# Minibinder interface with a CAP domain-containing protein from Psychromarinibacter

Target sequence: MHRRALLTAALAVVATPAAAQETCPRPDGGDAAAEALLDGTNALRRGRGLPALSVSGPLKRAAQRHSCHMARSGRMSHTGRGGSTVGDRATAAGYRWRFIAENVAEGYPTAEAVLDGWQGSSGHRANLLAPEARDIGIGLAEGDGRRYWTMVLGAPRG

Starting binder sequence: MRRVRIRFRRGGRRRVLVIEAEPPEGDPELAREFEELFEAIERNPSPRNLRKFEEFLRRASDRPDFNYRYYEEDEE

Predicted starting complex, target first:
């Protein structure tokens, strides 16, 4: 417990055995939905003169695992498996970050709906439009008929 | 948007972890706790205050109106 409290983002990785990873397949149409969310996000960023985000394999894995965790637990949260933060999860996936942010959502059926919801929330919108962000990963899972969306935005350490 | 800066060392270099968040909308008591906690950490980023902050983040993390982000800066 103390390790996570003292390991906020800067120093440590939550060691998760590979066999206990919470990955799962995306729902039907989930790849297209994730692509639509990426494209919509980059359209918003382009409209504000911000650089487009590039997909990062590590961030995509971290985001997908977190969506799977939320779908299995039935609970939307920024807190992940083992009490992990988004920074812990990105680091565990091999992403060495100097900037990390996360938007999560549950219950939206489409990329357009979730993006609209995030734009209507100042904190979520600030993450979508973060000038520091360079890379993105999107996760999408389904549990009990509900979609759980995760977007991780990051910039790599030097 | 509230910002707190936490100084630490990695590899002999001085670093700053910056945490940014907005108070959760729609719950005035939780928003007050948020503000008090950010002020306390800014004044004294002790292990106890950082633990309280992490516990608050876990409690607030289920809210659809709460978000936060991290980034690191070089201090020198």
């Amino acid at each position: 417990m103390h390790r996570r409290a003292l390991l906020t983002a800067a120093l440590a990785v939550v060691a998760t055995p590979a066999a206990a990873q919470e990955t799962c397949p995306r729902p039907d149409g989930g790849d297209a939905a994730a692509e639509a969310l990426l494209d919509g996000t980059n359209a918003l960023r382009r409209g504000r003169g911000l650089p487009a985000l590039s997909v990062s394999g590590p961030l995509k894995r971290a985001a997908q695992r977190h969506s799977c965790h939320m779908a299995r637990s039935g609970r939307m949260s920024h807190t992940g498996r083992g009490g992990s933060t988004v920074g812990d999860r990105a680091t565990a996936a091999g992403y060495r970050w100097r900037f990390i942010a996360e938007n999560v959502a549950e219950g939206y059926p489409t990329a357009e709906a979730v993006l609209d919801g995030w734009q209507g929330s100042s904190g979520h919108r600030a993450n979508l439009l973060a000038p520091e962000a360079r890379d993105i990963g999107i996760g999408l899972a389904e549990g009990d008929g509900r979609r759980y969306w995760t977007m991780v935005l990051g910039a790599p350490r030097g | 948007m509230r910002r707190v800066r936490i100084r630490f060392r990695r590899g002999g270099r001085r670093r700053v972890l910056v945490i940014e968040a907005e108070p959760p909308e729609g719950d005035p008591e939780l928003a007050r706790e948020f503000e008090e906690l950010f002020e306390a950490i800014e004044r004294n980023p002790s292990p106890r205050n950082l633990r309280k902050f992490e516990e608050f983040l876990r409690r607030a993390s289920d809210r659809p109106d709460f978000n936060y982000r991290y980034y690191e800066e070089d201090e020198e």

All structures and binding outcomes here are a computer model's predictions, not measurements.

## Helix 2, the following loop and strand 3

Round 1. R58Q seems to leave predicted affinity intact. In the binder's helix 2, R58 only grazes target T79, whereas the shorter, neutral glutamine rests against it. Binder D62 also picks up a salt bridge to target R75. Neither addition registers as a gain, so the starting design remains the incumbent, the best design so far and the base for the next round.

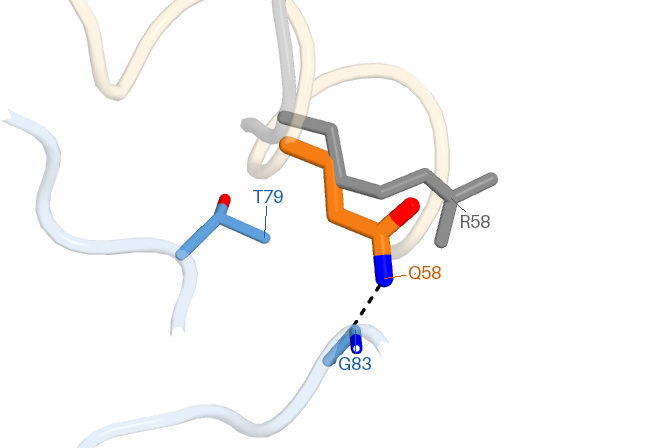
R58Q near target T79 and G83, with the old side chain in gray, the new one in orange and target residues in blue. Only one of the repeated predictions is pictured each time, with dashes for its possible hydrogen bonds; only those that persist from model to model count as bonds in the text.

Round 2. As the model sees it, R10I with Y68W is a loss for binding. In the incumbent, R10 of strand 1 hydrogen-bonds to the backbone of target A10 while lying near the like-charged target R157, and loop residue Y68 leans on target H78. The variant cannot be placed on the target with confidence. Isoleucine gives up the hydrogen bond and tryptophan may be too large beside H78, but the effects cannot be separated. Neither substitution is kept.

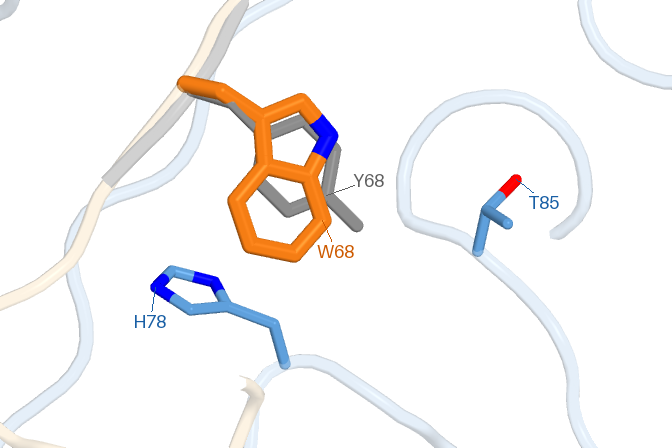
Y68W with target H78 and T85.

Round 3. Under D62Y and N67Y, predicted affinity goes down. D62, in helix 2, touches target R75 and hydrogen-bonds to target S77. N67, in the loop, hydrogen-bonds to target H78 and N103 and sits against G123. With tyrosines at both positions, no reliable complex emerges. Large rings plausibly fit poorly where short polar groups meet the target, though either could be responsible. The incumbent stands.

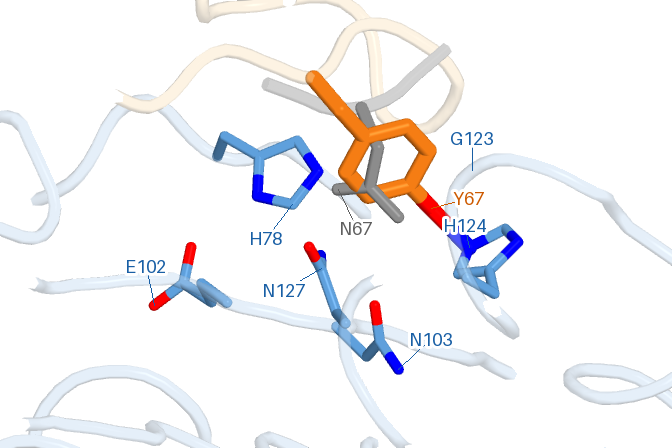
N67Y among target H78, E102, N103, G123, H124 and N127.

Round 4. If R69Y and Y70F are introduced, binding is expected to weaken. Both lie in binder strand 3. R69 stretches over target F99, A101 and A126 and hydrogen-bonds to N127. Y70 contacts target V86, W97 and I100, and pairs with the backbone of I100 as neighboring strands do in a sheet. The variant's placement is too uncertain to show whether the rigid ring at 69 or the missing hydroxyl at 70 matters more. Both are discarded.

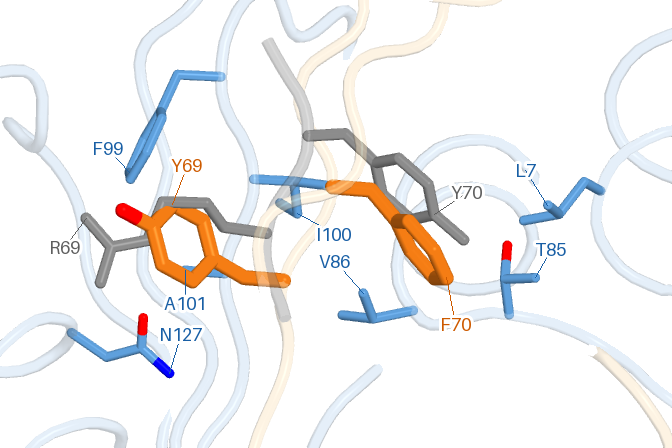
R69Y and Y70F with target residues including V86, F99, I100, A101 and N127.

## Contacts near the target's N-terminus and R157

Round 5. Computed for R51W: essentially unaltered binding. Neither arginine nor tryptophan at this helix 2 position keeps a lasting contact with the target, so the added hydrophobic surface apparently goes unused. Elsewhere, binder F8 leaves target A10, binder R10 touches target R157, and the salt bridge from binder D62 to target R75 appears again. The incumbent is unchanged.

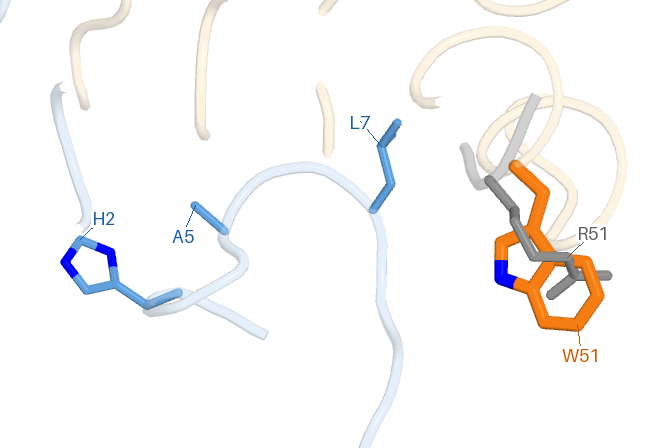
R51W with target H2, A5 and L7.

Round 6. With R10S and E54L, predicted affinity is maintained. Binder R10 and E54 hydrogen-bond to the backbones of target A10 and A5, respectively, whereas serine and leucine make no persistent contact. The binder shifts, and although R10 no longer crowds the positive charge of target R157, binder R15 moves close to it. The hydrogen bonds to the target's N-terminal segment look dispensable, but the pair offers no advantage and is dropped.

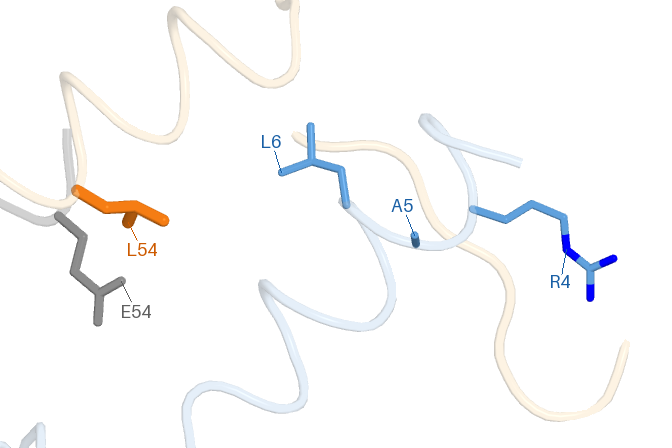
E54L with target R4, A5 and L6.

Round 7. E72T seems to preserve predicted affinity. E72, in strand 3, pairs with the backbone of target R98 and forms a salt bridge with target R157. Threonine loses the bridge but keeps the pairing and rests on target W97. As the binder shifts, its Y71 gains a hydrogen bond to target E132. The salt bridge may contribute little, or the new contacts may offset its loss. The incumbent keeps E72.

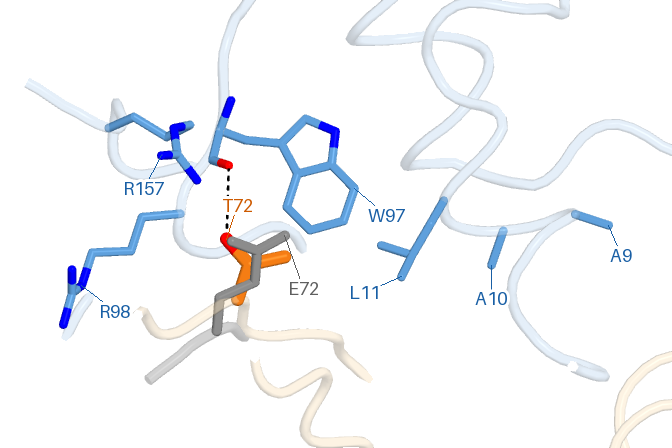
E72T with target residues including W97, R98 and R157.

Round 8. In the model, E54I makes no real difference to binding. Glutamate touches target A5 and hydrogen-bonds to its backbone, while isoleucine finds no stable partner. The binder again shifts, and its F8 leaves target A10. With E54 changed alone, this is more direct evidence that the A5 contact matters little. The substitution is not retained.

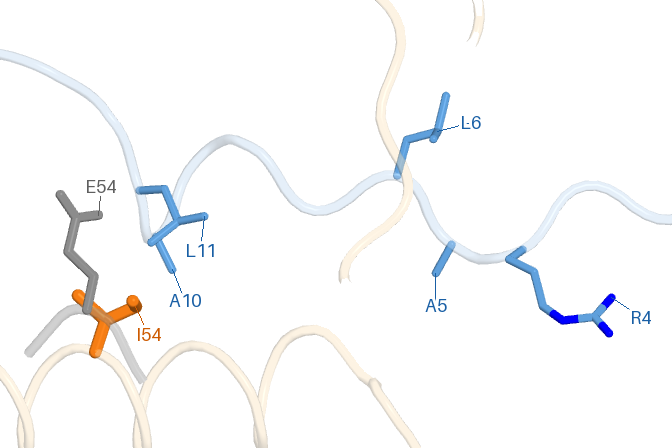
E54I with target R4, A5, L6, A10 and L11.

## The surfaces around target W97 and H78

Round 9. Under Y70T, predicted affinity goes up sharply. The binder's tyrosine lies against target V86, W97 and I100. Threonine keeps only the W97 contact and the backbone pairing with I100, and the binder settles into a new position. Binder D62 now hydrogen-bonds to target T79, the backbone of binder P64 hydrogen-bonds to target H124, and binder E22 touches target G123. Some contacts are lost, including the hydrogen bond from binder N67 to target N103.

A smaller side chain thus does better while touching less. One inference is that the bulky ring hinders seating of the strand and its preceding loop, while threonine, which favors strand conformations, allows a better fit. The Y70T design becomes the incumbent.

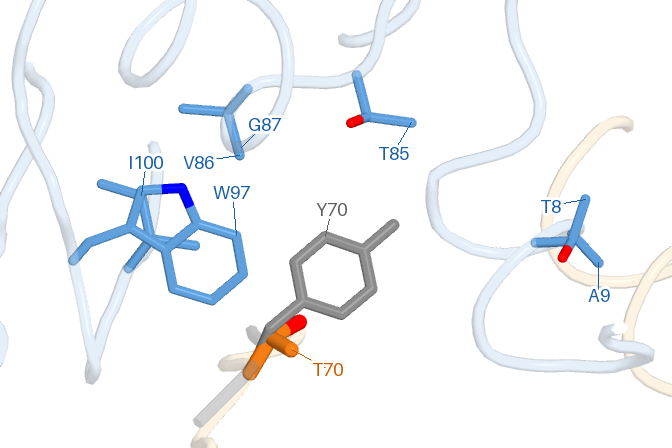
Y70T with target residues including T85, V86, G87, W97 and I100.

Round 10. If F53W and N67H are introduced, binding is expected to weaken greatly. F53, in helix 2, has no sustained target contact, while N67 now nestles against target G123 and H124 and hydrogen-bonds to H124 and N127. The variant yields no trustworthy binding arrangement. As in round 3, a ring at 67 accompanies a loss, which suggests limited room, but tryptophan could instead disturb the binder's own fold. Neither is carried forward.

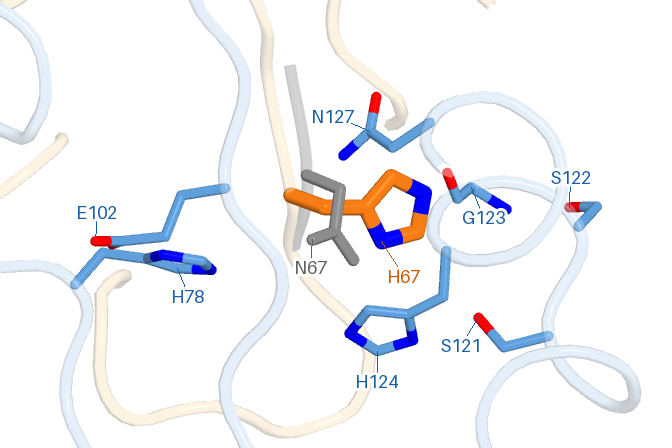
N67H with target residues including H78, G123, H124 and N127.

Round 11. Computed for D62S with T70M: tighter binding. Serine keeps the aspartate's hydrogen bond to target S77 but gives up the one to T79. Methionine keeps threonine's backbone pairing and W97 contact, and also reaches the side chain of target I100. Binder S61 returns to rest on target H78, and binder L17 moves from target L7 to W97. A flexible hydrophobic chain may fill this patch without the constraints of a ring, although neither substitution can be credited alone. Both enter the incumbent.

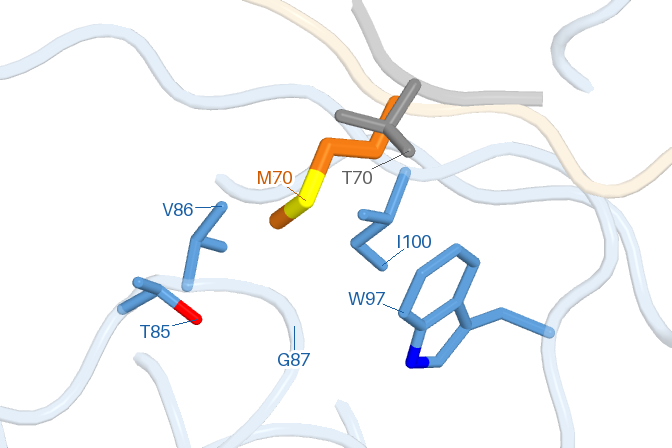
T70M with target T85, V86, G87, W97 and I100.

Round 12. With S62G, predicted affinity is much worse. Serine hydrogen-bonds to target S77, whereas glycine scarcely reaches it. Glycine also makes a backbone more flexible, and could loosen helix 2 right beside binder S61, which pairs with the backbone of target H78. Both effects may contribute to so large a loss. The incumbent keeps S62.

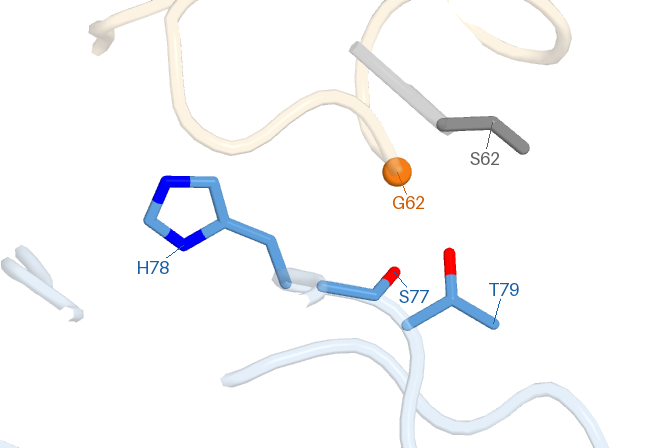
S62G with target S77, H78 and T79, the old binder overlaid on the new pose.

Round 13. N67T seems to enhance predicted affinity. In the incumbent, the asparagine's contacts have narrowed to a hydrogen bond with target H124. Threonine instead hydrogen-bonds to target H78, N127 and the backbone of E102, and fits against G123 and H124. Nearby, binder R69 gains contact with target A126, including a hydrogen bond to its backbone. A compact side chain bearing a hydroxyl and a methyl appears to suit this polar niche, consistent with the losses in variants carrying tyrosine or histidine here. T67 joins the incumbent.

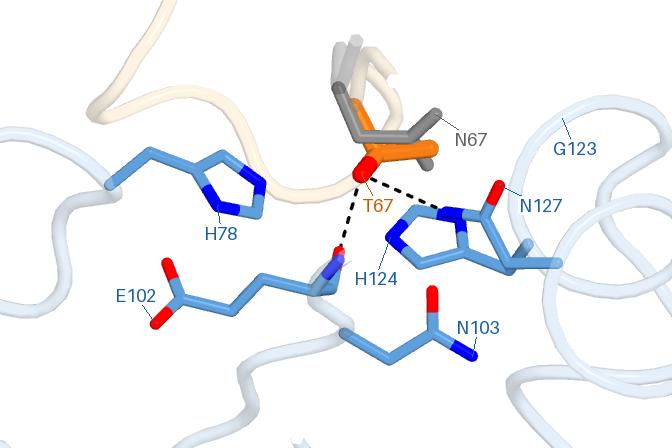
N67T among target H78, E102, N103, G123, H124 and N127.

## Strand 3 and the interface margins

Round 14. As modelled, E72Q is neutral for binding. Glutamine loses the salt bridge to target R157, keeps the backbone pairing with R98, and both touches W97 and hydrogen-bonds to its backbone. Binder D74 takes over the bridge to R157. Together with round 7, this suggests that position 72 need not be charged while the strand pairing holds. The incumbent stays as it is.

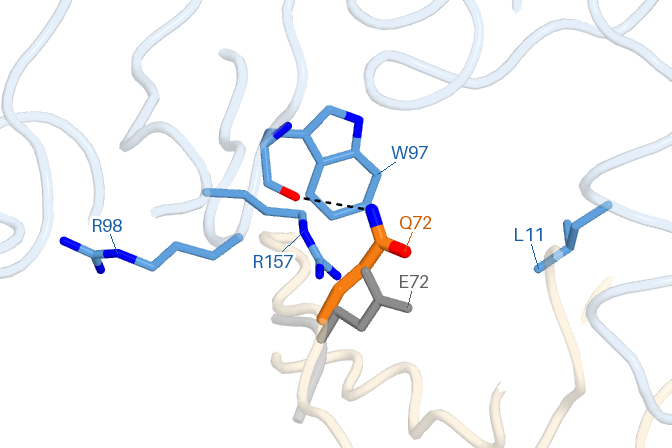
E72Q with target L11, W97, R98 and R157.

Round 15. Under E22H and E54D, predicted affinity holds steady. Loop residue E22 touches target G123, and histidine extends that contact to S122, which also gains a hydrogen bond from binder E25. At 54, aspartate rests on target L6 just as glutamate now does. These contacts appear too peripheral to matter much, and the pair is not kept.

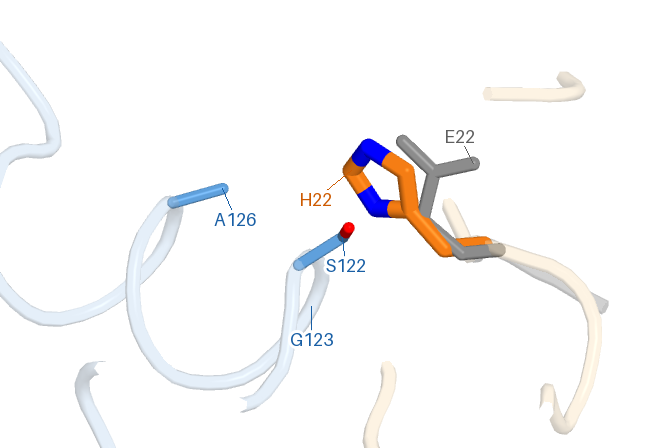
E22H with target S122, G123 and A126.

Round 16. If I19F is introduced, binding is expected to stay about the same. I19, in strand 2, lies against target L6, while the larger phenylalanine keeps no consistent contact. Once again, a contact with the target's N-terminal segment disappears at no evident cost. The incumbent retains I19.

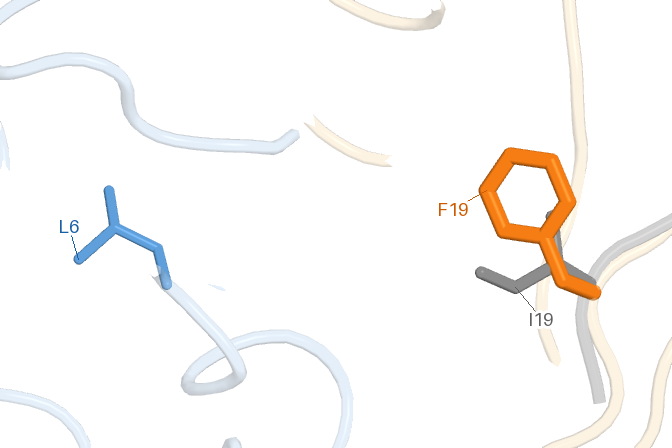
I19F with target L6.

Round 17. Computed for R69H: little change in binding. Histidine preserves arginine's contacts with target F99 and A101 and its hydrogen bond to N127, but does not reach A126. Binder Y71 also loses touch with target E132. Covering F99 and A101 while offering N127 a polar partner may be enough here. Since this ring is tolerated, ring shape alone does not explain the loss in round 4. The incumbent keeps R69.

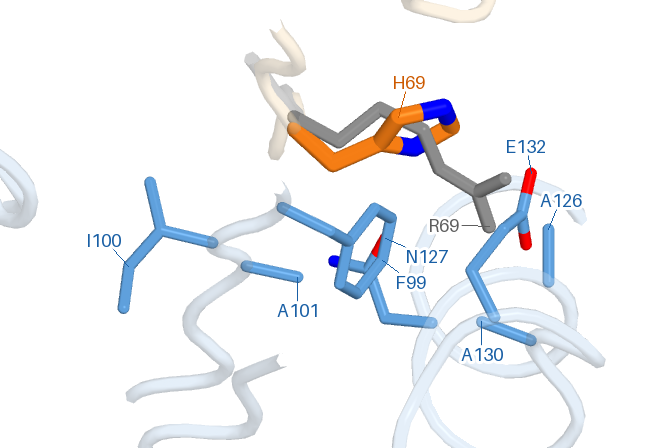
R69H with target residues including F99, A101, A126, N127 and E132.

## What the target wants from a binder

The best design is the incumbent from round 13, which differs from the start by D62S, N67T and Y70M. Its interface is modelled with confidence, and its predicted binding is far better than the starting design's.

Final binder sequence: MRRVRIRFRRGGRRRVLVIEAEPPEGDPELAREFEELFEAIERNPSPRNLRKFEEFLRRASSRPDFTYRMYEEDEE

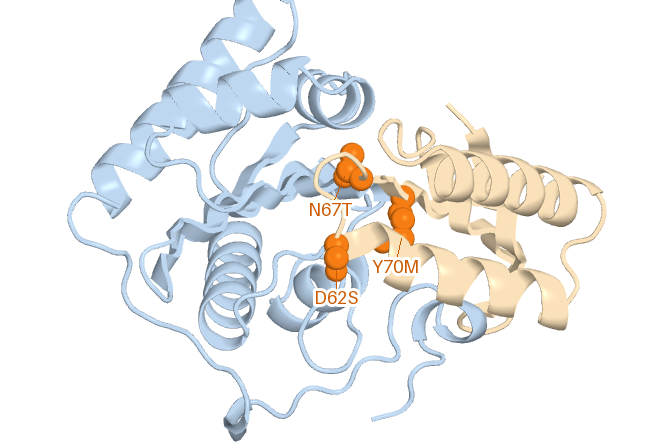
The whole final complex, with the target in pale blue, the binder in pale orange and the side chains that differ from the start as orange spheres.

The predictions favor an interface carried by binder positions 61 to 72. The backbones of binder S61 and F66 hydrogen-bond to target H78, while those of M70 and E72 pair with target I100 and R98. Binder P64, Y68 and Y71 rest on target M76, H78 and F99, respectively, though none is tested alone.

Within this stretch, the predictions favor a small hydrogen-bonding residue such as serine at 62, facing target S77, and threonine at 67, among target H78, E102 and N127. Position 70 prefers a non-aromatic side chain against target W97: threonine is far ahead of tyrosine, and methionine, tested together with S62, appears in the best design. Position 69 accepts arginine or histidine, which both cover target F99 and A101 and hydrogen-bond to N127. Position 72 tolerates neutral polar residues.

The predictions argue against glycine at 62 and tyrosine at 70. Rings at 62 or 67, tryptophan at 53 or 68, and R69Y with Y70F also warrant caution, although that evidence comes only from paired substitutions. The changes tried at 19, 22, 51, 54 and 58 bring no predicted gain, so the fit of the loop and strand 3 appears to matter more than extra contacts at the margins.